Side-chain swaps in a minibinder against a Hyphomicrobiaceae ASCH domain protein

The starting design is a 68-residue helical minibinder that rests its first and third helices against an ASCH domain-containing protein from a Hyphomicrobiaceae bacterium. All structures and binding outcomes here are computed, and none has been checked by experiment.

Target sequence: MQRDAITGLSFAVGQCWTYRAPPGFEHSRLVIGAIVTHHASPDVVCVSVLNAPQRQPDASIIAITVPFLPLSAEAMRHTVTALAATDARPAEAFRAAYEAWRSDPRGLSYFSVPFEGFLDQLVARQMAAIAGVDVDSLR

Starting binder sequence: NEALRRIEALLYFAPAFLSVNPDFVIDLDRLERERERIDEDDEEALEALLEELKRYVEEIYRYVERSR

Computed backbone of the complex, before any changes:
Amino acid sequence: MQRDAITGLSFAVGQCWTYRAPPGFEHSRLVIGAIVTHHASPDVVCVSVLNAPQRQPDASIIAITVPFLPLSAEAMRHTVTALAATDARPAEAFRAAYEAWRSDPRGLSYFSVPFEGFLDQLVARQMAAIAGVDVDSLR
Amino acid sequence: NEALRRIEALLYFAPAFLSVNPDFVIDLDRLERERERIDEDDEEALEALLEELKRYVEEIYRYVERSR
């Protein structure tokens, strides 16, 4: 069953979504705090991630708040599983992070690969995609 | 120039990785200085820098895989 085509999902600020989080973090949520549209590029859905898993140096995993995570609309569609609420607020630090990101003179960056809970994995996958690295060869 | 675009994007995302993995070591300042010294028309030098960046990307990916 293929779900990577346009699914018809409609995103709006205040929505709180579930996603396929790692075991033990099923209560983690994505809260949409902003949606950026641009005539020449994909929509960017900016979220906070509540109760995200974070690896510690001692190999333990704790819950953290990721205040700001910009995903392309396509990446967001492949990330989320169900709408849990429509009047949620993003993390307290979301607005400041969003304004800094919006003002970056290098332009707007975003992730084009799905989020599965770990930020280090998300960044690593995005960098591999940019570099054209064949991750299968790295086993 | 494709190599240039990939280099710029990788240098943009590398700080995000370090912010979530503060114990991982990569000398971003040196890499950024190398990029600044390369003429945007010097395709050979850009390809060499991209190949170096690919090695860091592979190391990052293996680090993440080992931590899982």
């Amino acid at each position: 069953m293929q779900r990577d085509a346009i699914t018809g999902l409609s995103f709006a600020v205040g929505q709180c979504w579930t996603y396929r989080a790692p075991p033990g973090f099923e209560h983690s949520r994505l809260v949409i705090g902003a949606i950026v549209t641009h005539h020449a590029s994909p929509d960017v859905v900016c979220v906070s991630v509540l109760n995200a898993p974070q690896r510690q140096p001692d190999a333990s995993i704790i819950a953290i708040t990721v205040p700001f995570l910009p995903l392309s609309a396509e990446a967001m569609r492949h990330t989320v599983t169900a709408l849990a609420a429509t009047d949620a607020r993003p993390a307290e630090a979301f607005r400041a992070a969003y304004e800094a990101w919006r003002s970056d003179p290098r332009g707007l960056s975003y992730f084009s690969v799905p989020f599965e809970g770990f930020l280090d994995q998300l960044v690593a996958r995005q960098m591999a995609a940019i570099a054209g690295v064949d991750v299968d060869s790295l086993r | 120039n494709e190599a240039l675009r990939r280099i710029e994007a990788l240098l943009y995302f590398a700080p995000a990785f370090l912010s979530v993995n503060p114990d991982f070591v990569i000398d971003l300042d040196r890499l950024e200085r190398e990029r600044e010294r390369i003429d945007e028309d010097d395709e050979e030098a850009l390809e060499a820098l991209l190949e170096e960046l690919k090695r860091y990307v592979e190391e990052i990916y293996r680090y993440v895989e080992r931590s899982r």

On binder helix 1, R6 hydrogen-bonds to the backbone of target I130 and A131, while L10, F13, F17 and V20 follow the helical target surface between L119 and A131. Binder Y12 reaches a target loop at R106 and S109. Helix 3 sets K54, V57, E58, I60, Y61 and V64 against target residues from D120 to L138, and the binder's terminal R68 lies near target R55. Each round is compared with the parent, the best design so far.

Round 1 makes the swap R68N, and predicted binding is stronger. The arginine lies against target F118 but holds its positive charge close to target R55. Asparagine gives up the F118 contact and hydrogen-bonds to R55, so the gain probably comes from replacing repulsion with a polar partnership. This design becomes the parent.

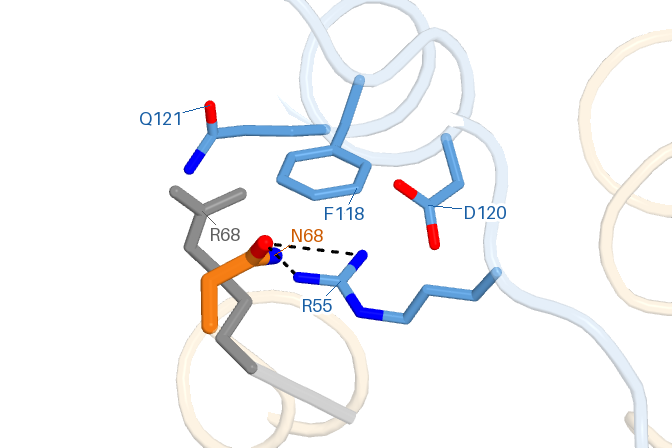
R68N beside target R55, F118, D120 and Q121, with the old side chain in gray, the new one in orange and target residues in blue. Each close-up shows one of several predicted models, with close polar atoms joined by dashes; a bond that most other predictions lack is treated as absent in the text.

In round 2, F17M+V64Y+E65Q is predicted to bind far worse. Binder M17 extends beyond target V123 to F111, Q126 and M127. Y64 keeps target D120 and forms a backbone hydrogen bond with Q121, but loses the valine's contact with A124, while position 65 remains peripheral. Tyrosine may be too bulky at 64, although the swaps cannot be separated.

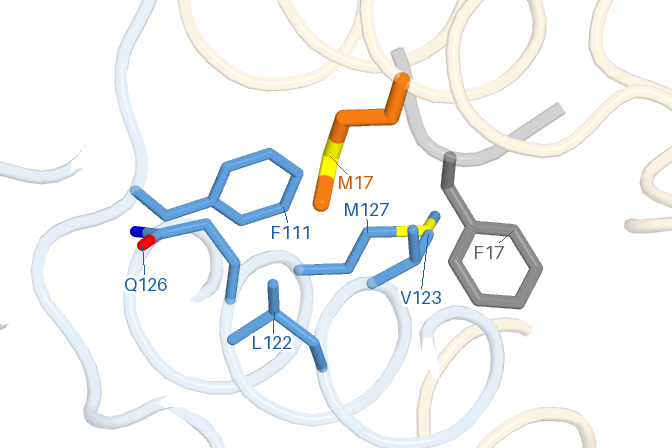
F17M near target F111, V123, Q126 and M127, with the old binder laid onto the new pose.

Round 3 introduces F17R+K54M+E58R, and the modelled interface deteriorates sharply. Binder R17 abandons target V123 and finds no lasting replacement. M54 moves from target A131 to V133, and R58 retains the glutamate's contacts with V133 and L138. Binder V57 also loses A131 and V133. A charge at 17, facing a nonpolar patch, is one plausible cause.

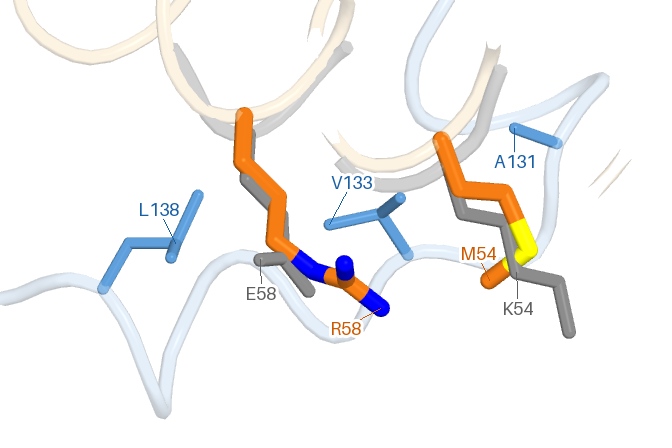
E58R and K54M with target A131, V133 and L138.

With N21D+E58D+I60R in round 4, predicted affinity is lower. Binder D21 moves onto target D120 and V123, bringing two acidic groups together. The shorter D58 only grazes target V133 and L138, and R60 gives up the isoleucine's packing against A124 and M127. The binder shifts position, and either like charges or lost nonpolar contact could be responsible.

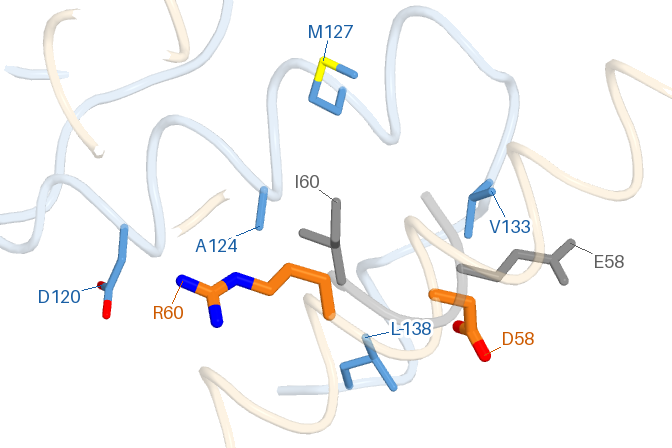
E58D and I60R with target D120, A124, M127, V133 and L138.

Round 5, A16L+K54R+R62F, leaves predicted binding about the same. Binder R54 hydrogen-bonds to the backbone of target A131 and touches V133, and F62 settles against L138. However, L16 loses the alanine's contact with target V123, and binder R6 loses its hydrogen bond to I130. These changes may cancel, and the parent is kept.

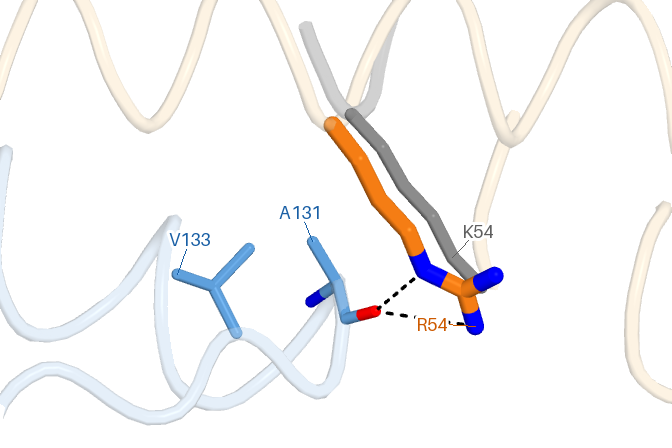
K54R beside target A131 and V133.

The round 6 swaps, F13Q+A14E+E58F, are predicted to diminish binding greatly. Binder F13 spans target F111, Q126, M127 and I130, whereas glutamine keeps only I130. E14 has no stable partner, and F58 meets the same target residues as the glutamate. Removing an aromatic ring from a largely hydrophobic site is the likeliest explanation, though it is not tested alone.

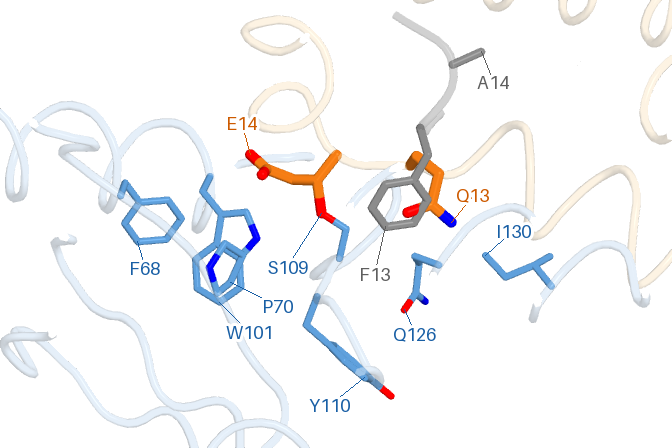
F13Q and A14E with target residues including S109, Y110, Q126 and I130.

Round 7 tests R37V, and predicted affinity is essentially unchanged. The position lies on binder helix 2, where neither side chain maintains contact with the target, so the swap is not retained.

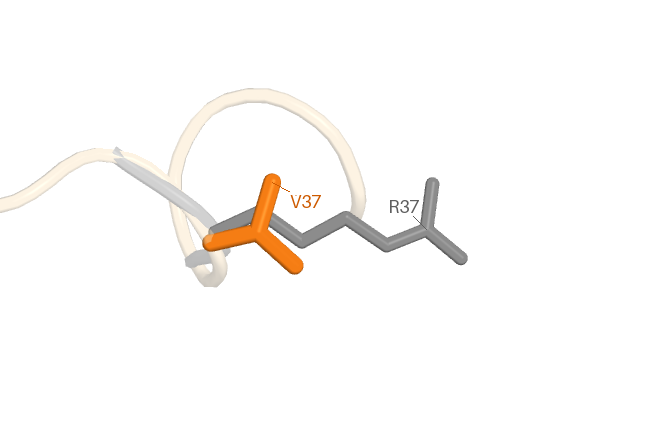
R37V, with no target residue near enough to draw.

In round 8, A9Q+A14M+S67Q is predicted to bind about as well as the parent. Binder Q9 touches target I130 as the alanine does, and M14 makes firmer contact with M127. Q67 keeps the backbone hydrogen bond to target R55 and also rests against it. The added contact brings no net benefit.

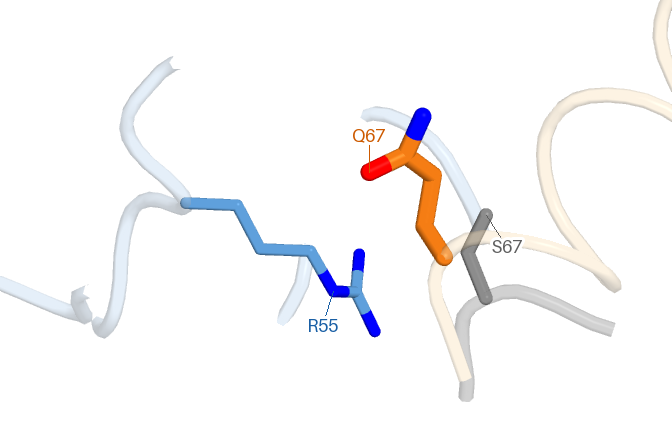
S67Q beside target R55.

Round 9 makes P15A, with little effect on predicted binding. Neither residue engages the target, although nearby binder Y12 loses its contact with target R106 and its hydrogen bond to S109. That bond therefore appears dispensable in this parent.

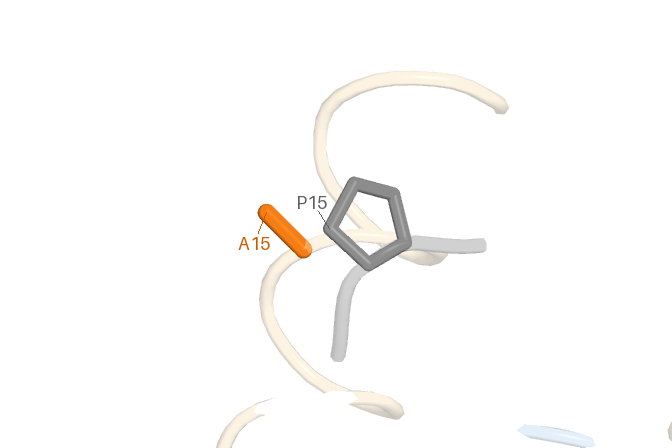
P15A, which has no target residue close enough to show.

L10Y follows in round 10, and predicted binding is weaker. Binder L10 sits against target M127, I130 and A131, but tyrosine loses A131 and the binder moves. Binder R6 reaches toward target A129 and G132, and both R6 and A9 stop packing against I130. The larger ring probably does not fit the space that leucine fills.

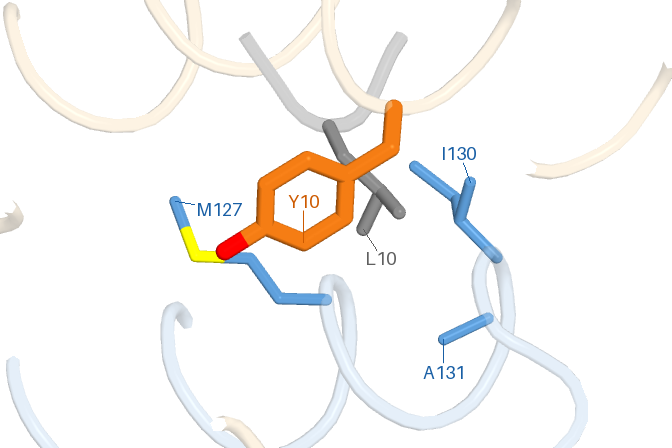
L10Y among target M127, I130 and A131.

Round 11 tests R62Y, which is predicted to diminish binding. The arginine only brushes target L138, whereas tyrosine lies against it and hydrogen-bonds to its backbone. These contacts do not explain the decline, particularly as phenylalanine here is part of a neutral combination in round 5.

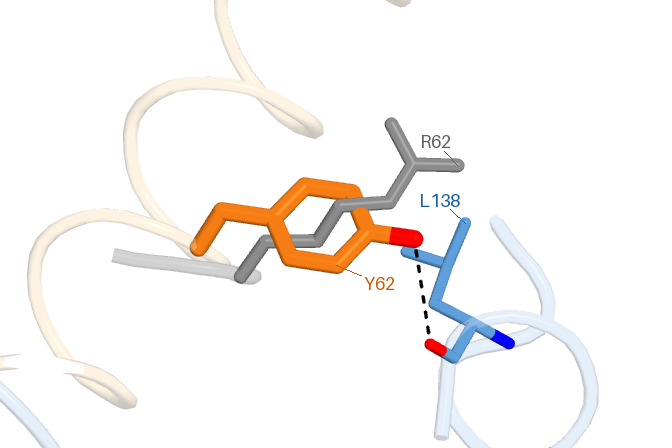
R62Y beside target L138.

With N68Q in round 12, the modelled interface holds level. Glutamine preserves the hydrogen bond to target R55, suggesting that a neutral amide matters more than its exact length. The parent keeps N68.

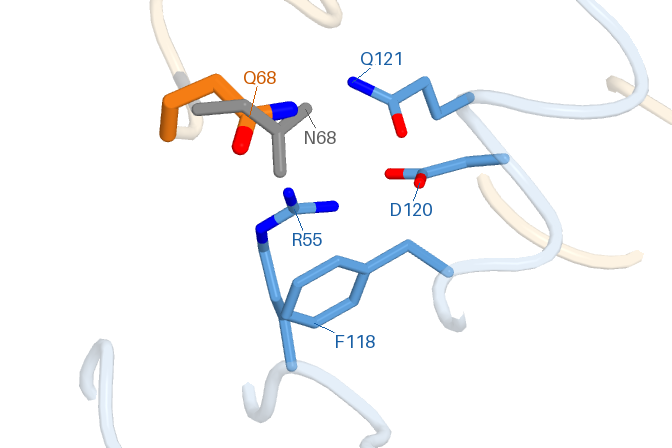
N68Q with target R55, F118, D120 and Q121.

Round 13 combines Y12F+A16L+I60T, and the modelled interface improves. Without its hydroxyl, binder F12 loses the hydrogen bond to target S109 but lies along R106, G107, L108 and S109. L16 leaves target V123 for P70, S109, Y110 and F111, and binder F13 trades F111 for S109 and Y110. The smaller T60 keeps target M127 and releases A124.

Broader nonpolar coverage of the target loop probably accounts for the gain. Because L16 has no lasting contact in round 5, its fit seems to depend on the accompanying swaps, and none can be credited alone. All three pass into the new parent.

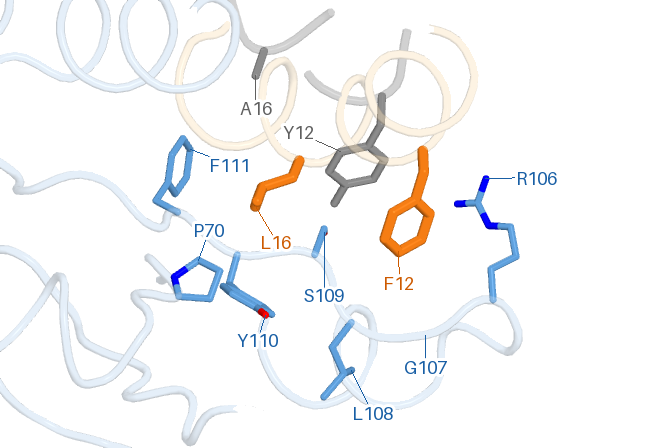
Y12F and A16L against target P70 and the loop from R106 to F111.

In round 14, A9Q is predicted to bind worse. Glutamine presses on target I130, which the alanine now only skims. Binder F13 regains target F111 and M127, but F12 loses G107 and L108. The swap is tolerated within round 8, so its cost here may come from disturbing the loop contacts that this parent has acquired.

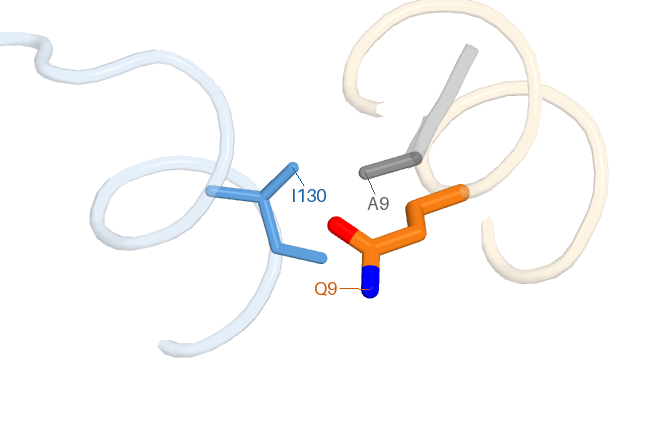
A9Q beside target I130.

Round 15 introduces A9Q+P22G+S67N, and predicted affinity is much lower. Binder Q9 again meets target I130, and F12 again partly leaves the loop, losing R106 and G107. N67 forms a backbone hydrogen bond with target R55, which the serine now scarcely reaches. Position 22 stays clear of the target, but glycine there may add to the decline by loosening a binder loop.

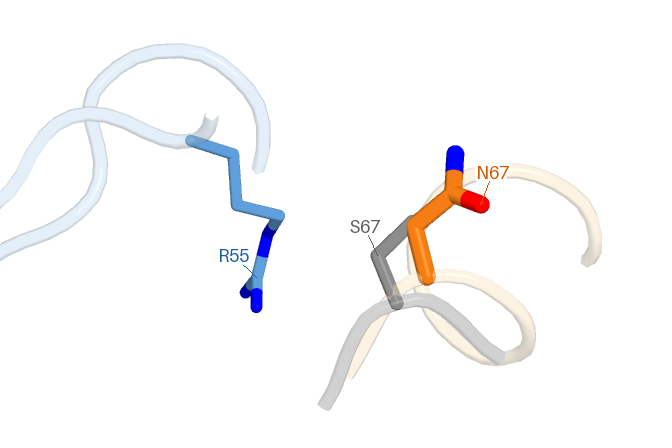
S67N beside target R55.

For P15N+K54L+E58D in round 16, predicted binding is far weaker. Binder N15 stays out of the interface, L54 keeps target A131 but loses V133, and D58 retains only a glancing contact with L138. The binder shifts, and F12 loses target R106, G107 and L108, while binder E8 gains a salt bridge to R106. As in round 4, aspartate seems too short at 58, though other swaps accompany it both times.

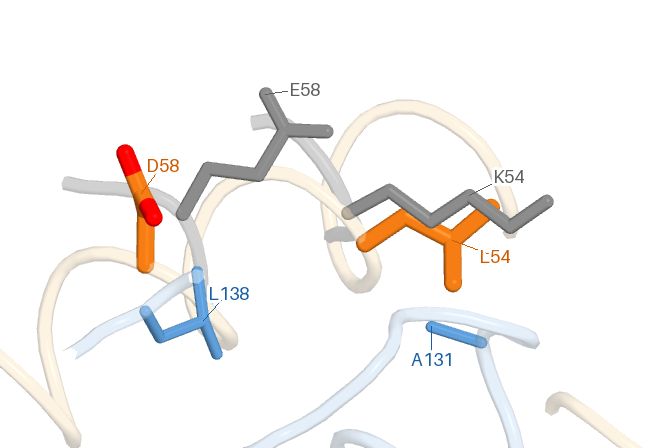
K54L and E58D near target A131 and L138, with the old binder laid onto the new pose.

Round 17, E58K+Y61F+S67T, makes no appreciable difference to predicted affinity. Binder K58 keeps target V133 and L138, F61 keeps R125, V135 and L138, and T67 remains at the fringe of R55. Reach thus appears to matter more than charge at 58, and the hydroxyl at 61 seems unnecessary. The parent stays.

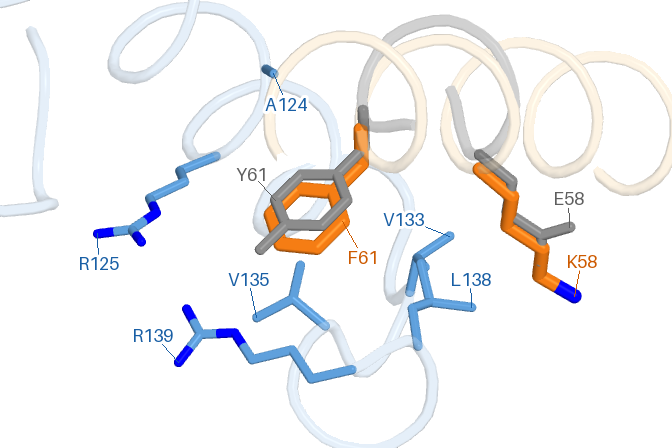
Y61F and E58K with target residues including R125, V133, V135 and L138.

Round 18 tests R6W, and the modelled interface deteriorates severely. Binder R6 lies against target I130 and A131 and hydrogen-bonds to the I130 backbone, while tryptophan keeps only A131. Binder K54 also loses target A131 and V133. Arginine probably suits the exposed carbonyls at this end of the target helix, which a rigid ring may be unable to engage without displacing its neighbors.

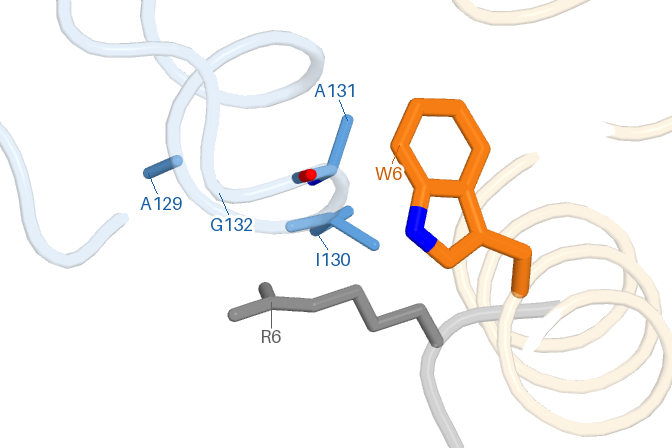
R6W beside target A129, I130, A131 and G132.

The best design overall is the round 13 parent, which carries Y12F+A16L+I60T+R68N. Its interface is modelled with confidence, and it is predicted to bind far better than the starting design.

Final binder sequence: NEALRRIEALLFFAPLFLSVNPDFVIDLDRLERERERIDEDDEEALEALLEELKRYVEETYRYVERSN

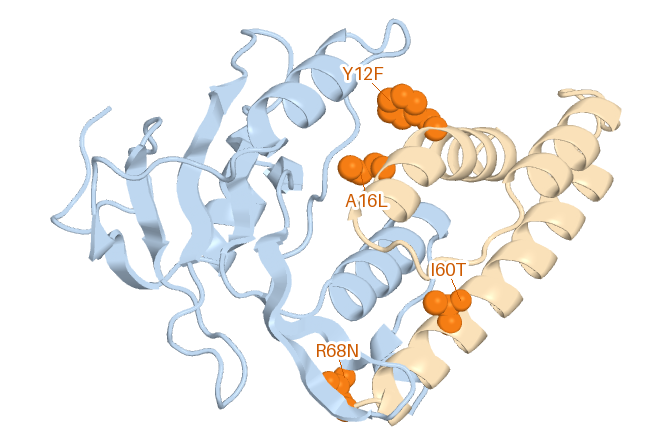
The final complex, with the target in pale blue, the binder in pale orange and the side chains that differ from the start as orange spheres.

The predictions favor a mostly hydrophobic face on binder helix 1, with polar partners at the edges of the interface. Binder F12 and L16 together cover the target loop from R106 to F111, while F13 and F17 link that loop to the helix bearing V123, M127 and I130. Position 10 suits leucine, and position 9 a small alanine. At the edges, binder R6 supplies a hydrogen bond to the target I130 backbone, and a neutral amide at 68 pairs with target R55.

On binder helix 3, the favored pattern is compact side chains at 57, 60 and 64, an aromatic ring at 61, and long side chains at 54 and 58 that reach target V133. The predictions argue against a positive charge at 68, tryptophan at 6, glutamine at 9 and tyrosine at 10 or 62. Less certainly, because the evidence comes from combined swaps, they also disfavor replacing F13 or F17, aspartate at 21 or 58, arginine at 60 and tyrosine at 64.